User: What is the target?

Advisor: A bacterial DUF4325 domain-containing protein, or possibly one domain of it.

User: Here are the sequences. Where does the binder, a nanobody, sit?

Target: MVIKITDHVTRCHTNNDGEKIFNLIKPLIDKGNKVELSFNGIDSITSSFVNSAFIELLQYFEFSHIRSRLNFISTNKSINQIIRKRFKFETEDRQKLELREAI

Starting nanobody: QVQLQESGGGLVQPGGSLRLSCAASGSGFALYVMGWYRQDPGKGRELVALIAGGGDTVYAGSVKGRFTISRDNAKNTVYLEMSSLKPEDTAVYYCNARRRLVSGRVLDFWGQGTQVTVSS

Advisor: Its three CDR loops meet a mostly helical surface, including target Leu58 and Gln59, the adjoining loop around Glu62, and the stretch from Glu90 to Ile103. Numbering is sequential along each chain. All structures and substitution effects here are computed, not measured.

User: Binder Arg99, in CDR3, hydrogen-bonds to the backbone of target Leu58. Is Arg99Ser likely to improve, impair or maintain binding?

Advisor: It likely impairs it severely. The prediction no longer settles on a reliable complex. Serine is probably too short to reach that backbone or support the loop as arginine does.

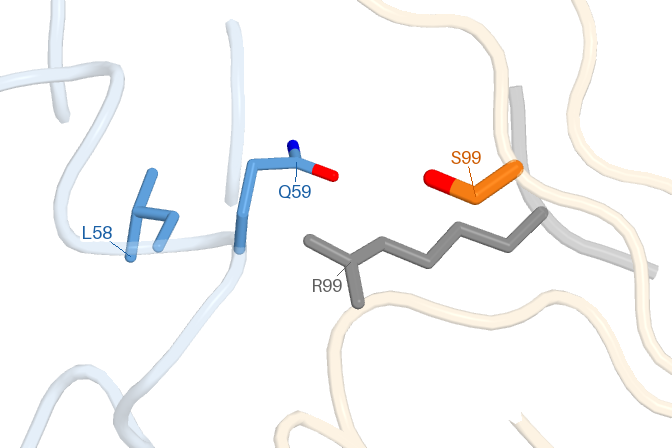
Arg99Ser near target Leu58 and Gln59, with the old side chain gray, the new one orange and target residues blue. Dashes in these pictures mark polar contacts in a single prediction; the text follows the consensus of the predictions, so the two can differ.

User: Binder Asp56, in CDR2, grazes target Lys96 and Leu99. Will the target be bound less tightly after Asp56Glu?

Advisor: No, about equally tightly by prediction. The longer glutamate rests against Lys96, but this peripheral contact seems to add little. Asp56 stays.

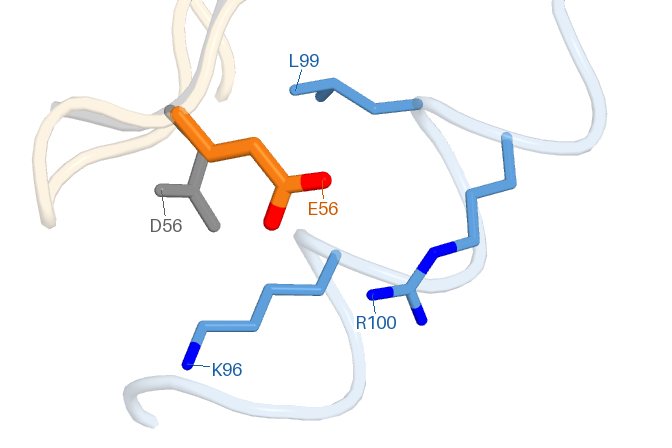
Asp56Glu near target Lys96, Leu99 and Arg100.

User: The backbone of binder Ala30, in CDR1, hydrogen-bonds to target Gln95. Briefly: Ala30Ile and binding?

Advisor: Predicted to impair it. The backbone bond survives, so the contacts don't explain the loss; a branched side chain may suit the loop less well.

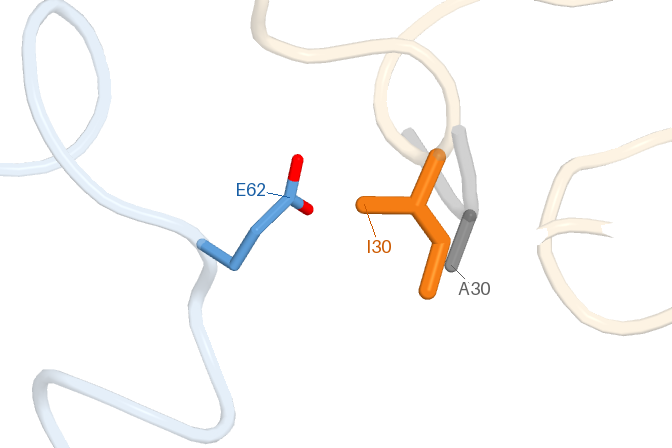
Ala30Ile near target Glu62.

User: Binder Ser27, in CDR1, brushes target Glu62. Which binds more tightly, the Ser27Asp variant or the best design so far?

Advisor: The best design so far, still the starting one, is predicted to. Aspartate makes only a glancing contact with target Tyr60, and its negative charge may be unwelcome near Glu62.

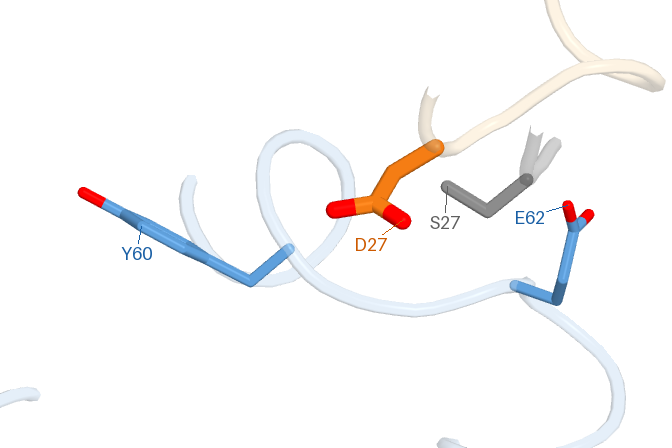
Ser27Asp near target Tyr60 and Glu62.

User: Binder Leu50, at the start of CDR2, lies against target Leu99. How does the Leu50Asp variant bind by comparison?

Advisor: Far more weakly, as modelled, with no convincing placement on the target. Putting a charge against a hydrophobic side chain is probably costly.

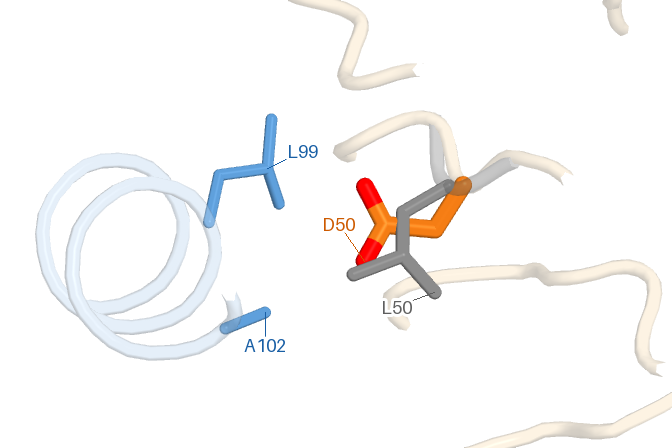
Leu50Asp, overlaid on the earlier design's pose, near target Leu99 and Ala102.

User: Binder Val102, in CDR3, leans on target Glu90. What would you estimate for Val102Ala?

Advisor: It likely maintains binding. Alanine only skims target Arg86, Glu90 and Arg94, suggesting that valine's packing contributes little. Val102 stays for now.

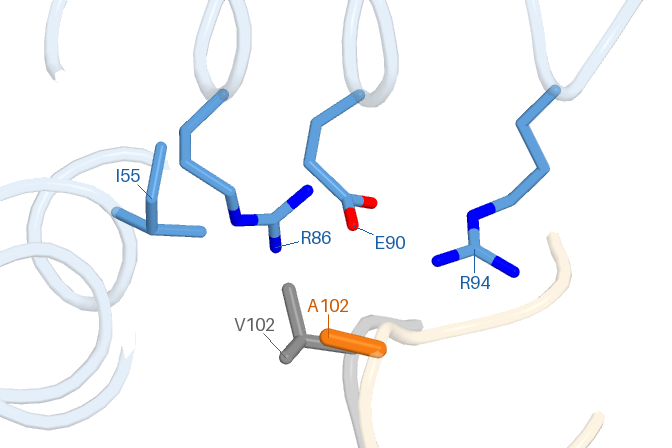
Val102Ala near target Ile55, Arg86, Glu90 and Arg94.

User: Binder Tyr32, in CDR1, just reaches target Gln95. Does Tyr32Leu loosen binding?

Advisor: Yes, the prediction is weaker. Leucine keeps the faint Gln95 contact, and binder Phe29 even gains a backbone hydrogen bond to target Glu62. The contacts leave the loss unexplained, though the ring may help shape the binder's loops.

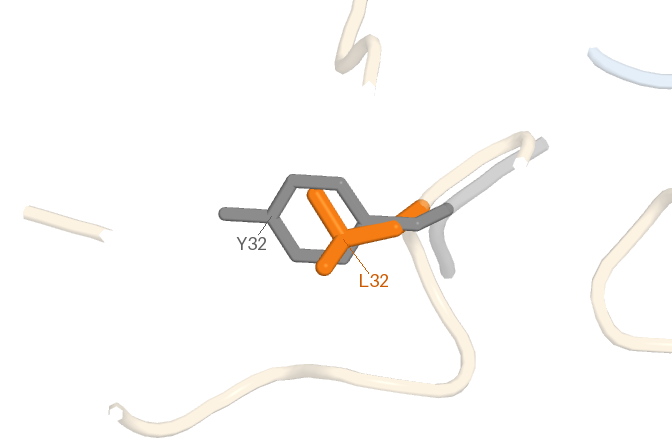
Tyr32Leu, with no target residue close enough to draw.

User: Binder Gly28, in CDR1, makes a backbone hydrogen bond to target Glu62. What does Gly28Asn do to binding?

Advisor: It is predicted to improve it, giving a new best design so far. Asparagine keeps that bond, nestles against Glu62 and hydrogen-bonds to the backbone of target Leu58, Phe61 and Phe63. Its amide, both donor and acceptor, appears well matched to the exposed backbone where the helix ends.

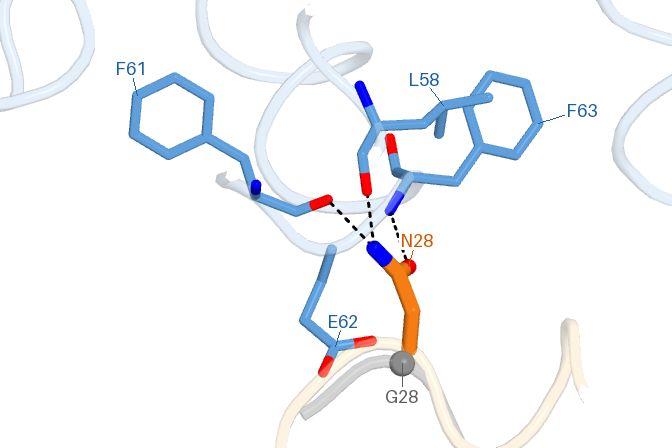
Gly28Asn near target Leu58, Phe61, Glu62 and Phe63.

User: Binder Arg98, in CDR3, has no lasting target contact. Which binds more tightly, the Arg98Lys variant or the Asn28 design it is made from?

Advisor: Neither; their predictions look equivalent. Lysine preserves the charge and likewise makes no consistent contact. Arg98 stays.

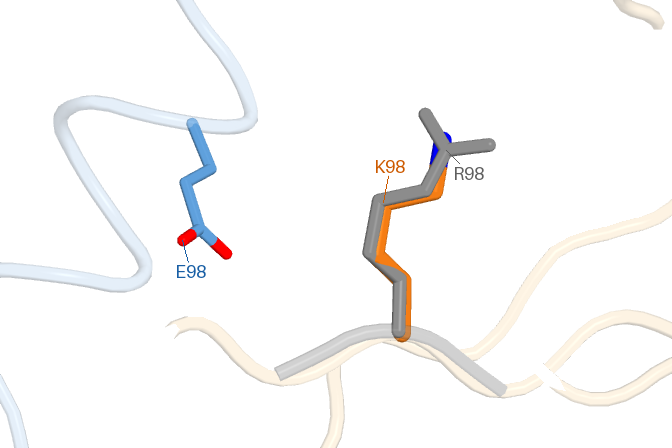
Arg98Lys near target Glu98.

User: Binder Phe29, in CDR1, also lacks a stable target contact. How does the Phe29Ile variant compare?

Advisor: Its predicted binding is far weaker, and no dependable complex emerges. Phenylalanine here commonly tucks into a nanobody's core, so isoleucine may fail to hold CDR1 in shape.

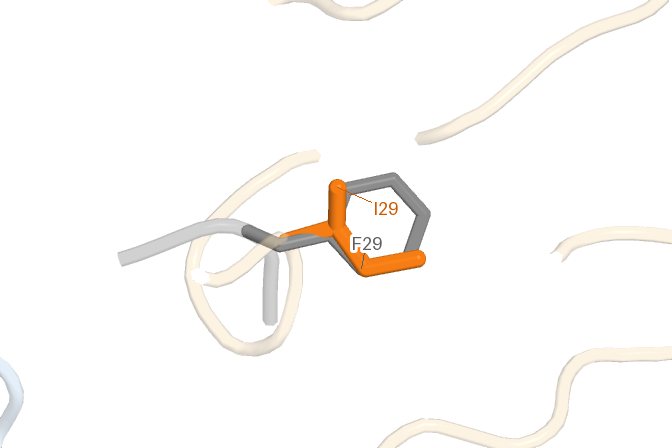
Phe29Ile, with no target residue close enough to draw.

User: Binder Asn28 bonds to the backbone of target Leu58, Phe61 and Phe63, and contacts Glu62. Would Asn28Tyr improve, impair or maintain binding?

Advisor: It likely impairs it greatly, leaving the binder's placement uncertain. The ring is probably too bulky for this niche and cannot reproduce the amide's bonds.

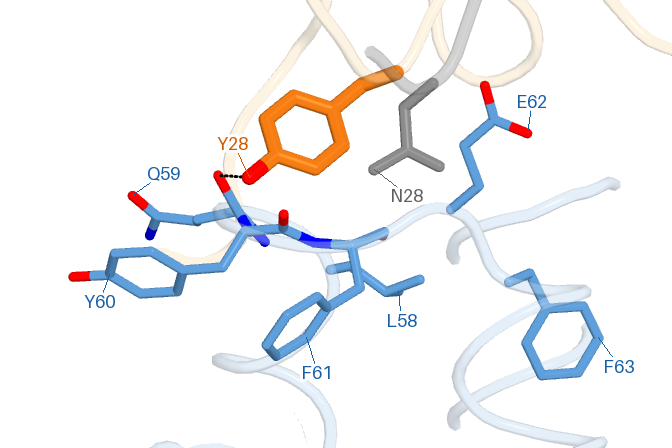
Asn28Tyr beside target residues Leu58 through Phe63.

User: Back at binder Phe29, with no consistent target contact, will binding be less tight after Phe29Ala?

Advisor: Yes, much less tight by prediction, again without a trustworthy complex. With both isoleucine and alanine faring poorly, the large ring seems to matter for internal support.

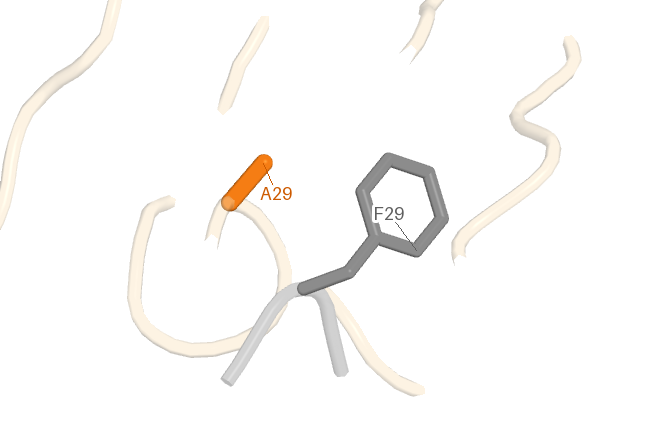
Phe29Ala, with no target residue close enough to draw.

User: Binder Asn28 again, with its bonds to the target backbone from Leu58 to Phe63. Briefly: Asn28Gln and binding?

Advisor: Essentially no predicted effect. Glutamine loses the Phe63 bond, keeps those to Leu58, Phe61 and Glu62, and rests against target Gln59 and Glu62. Either amide seems to fit, and Asn28 stays.

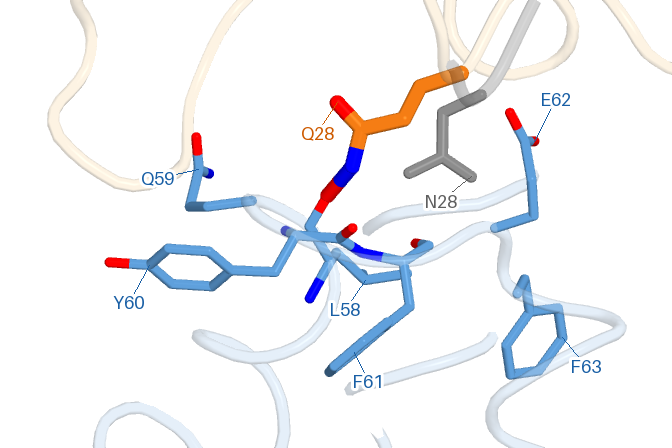
Asn28Gln beside target residues Leu58 through Phe63.

User: Binder Ser27 has only its light touch on target Glu62. Which binds more tightly, the Ser27Arg variant or the best design so far?

Advisor: The Ser27Arg variant is predicted to, and it takes over as the best design so far. Arginine hydrogen-bonds to the backbone of target Gln59 and Tyr60 and lies along Tyr60, Phe61 and Glu62. Binder Val102 also gains contact with target Asn51. A long, positive donor probably suits the carbonyls at this helix end, which fits aspartate's poorer showing.

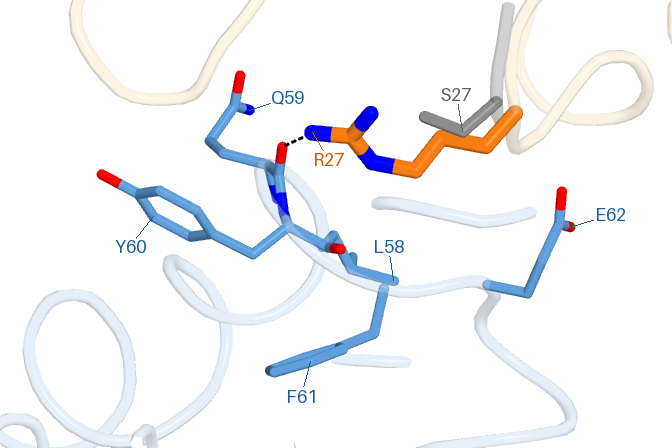
Ser27Arg beside target residues Leu58 through Glu62.

User: Binder Leu101, in CDR3, sits against target Gln59. How does the Leu101Tyr variant compare with the design carrying Arg27 and Asn28?

Advisor: It binds far more weakly in the prediction. Tyrosine still meets Gln59, and binder Arg99 regains a bond to the target Leu58 backbone that had lapsed. These contacts don't account for the drop; the ring may fit awkwardly.

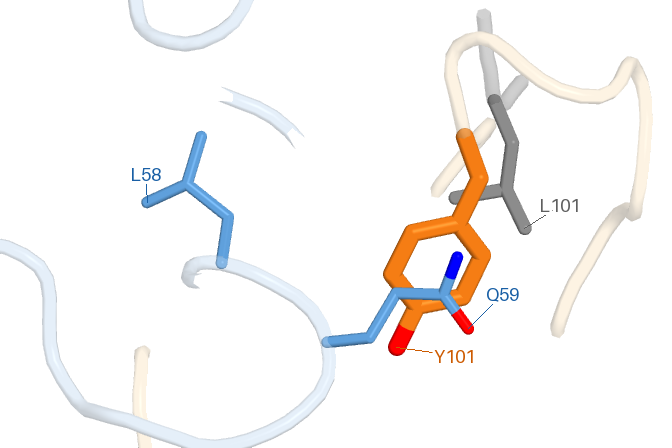
Leu101Tyr near target Leu58 and Gln59.

User: Binder Val102 now touches target Asn51 and Glu90. Is Val102Tyr likely to improve, impair or maintain binding?

Advisor: It likely improves it, and the substitution is kept. Tyrosine gives up Glu90, lies against target Asn51 and Ile55, and hydrogen-bonds to Glu56. It apparently bridges to this helix more fully than valine or alanine can.

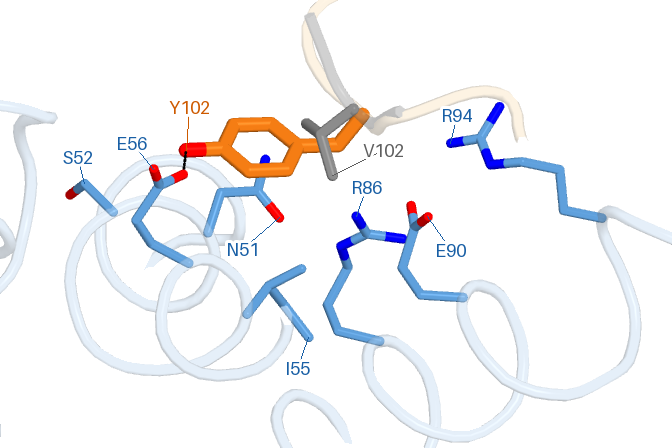
Val102Tyr near target Asn51, Ile55, Glu56 and Glu90.

User: Which design is best overall?

Advisor: The one combining Ser27Arg, Gly28Asn and Val102Tyr. Its predicted binding is far better than the starting design's, and its interface is modelled with confidence.

Final nanobody: QVQLQESGGGLVQPGGSLRLSCAASGRNFALYVMGWYRQDPGKGRELVALIAGGGDTVYAGSVKGRFTISRDNAKNTVYLEMSSLKPEDTAVYYCNARRRLYSGRVLDFWGQGTQVTVSS

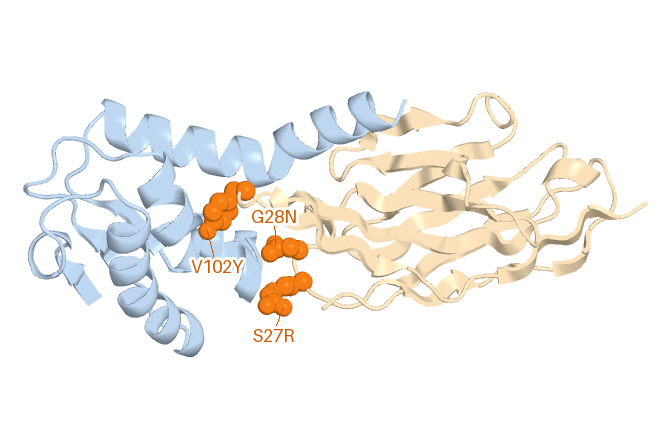
The final complex, with the target pale blue, the binder pale orange and side chains that differ from the start as orange spheres.

User: What does this target want from a binder?

Advisor: The predictions favor hydrogen bonds to the target backbone from Leu58 to Phe63, supplied by arginine at binder position 27 and an amide, asparagine or glutamine, at 28. At binder position 102 they favor tyrosine, which offers a ring to target Ile55 and a hydroxyl to Glu56.

The rest of the modelled interface persists from the start. The backbone of binder Ala30, Leu31 and Gly53 bonds to target Gln95. Binder Leu31 also covers target Leu58 and Thr91, while nonpolar Val33, Ala52 and Val58 surround target Leu99. Binder Arg100 forms a salt bridge with target Glu98, and binder Leu101 meets target Gln59.

On the binder, the predictions favor keeping Phe29, Tyr32, Leu50 and Arg99, although none makes a firm target contact in the final model. They tolerate conservative swaps at 56 and 98, and argue against aspartate at 27 or 50, isoleucine at 30, and tyrosine at 28 or 101.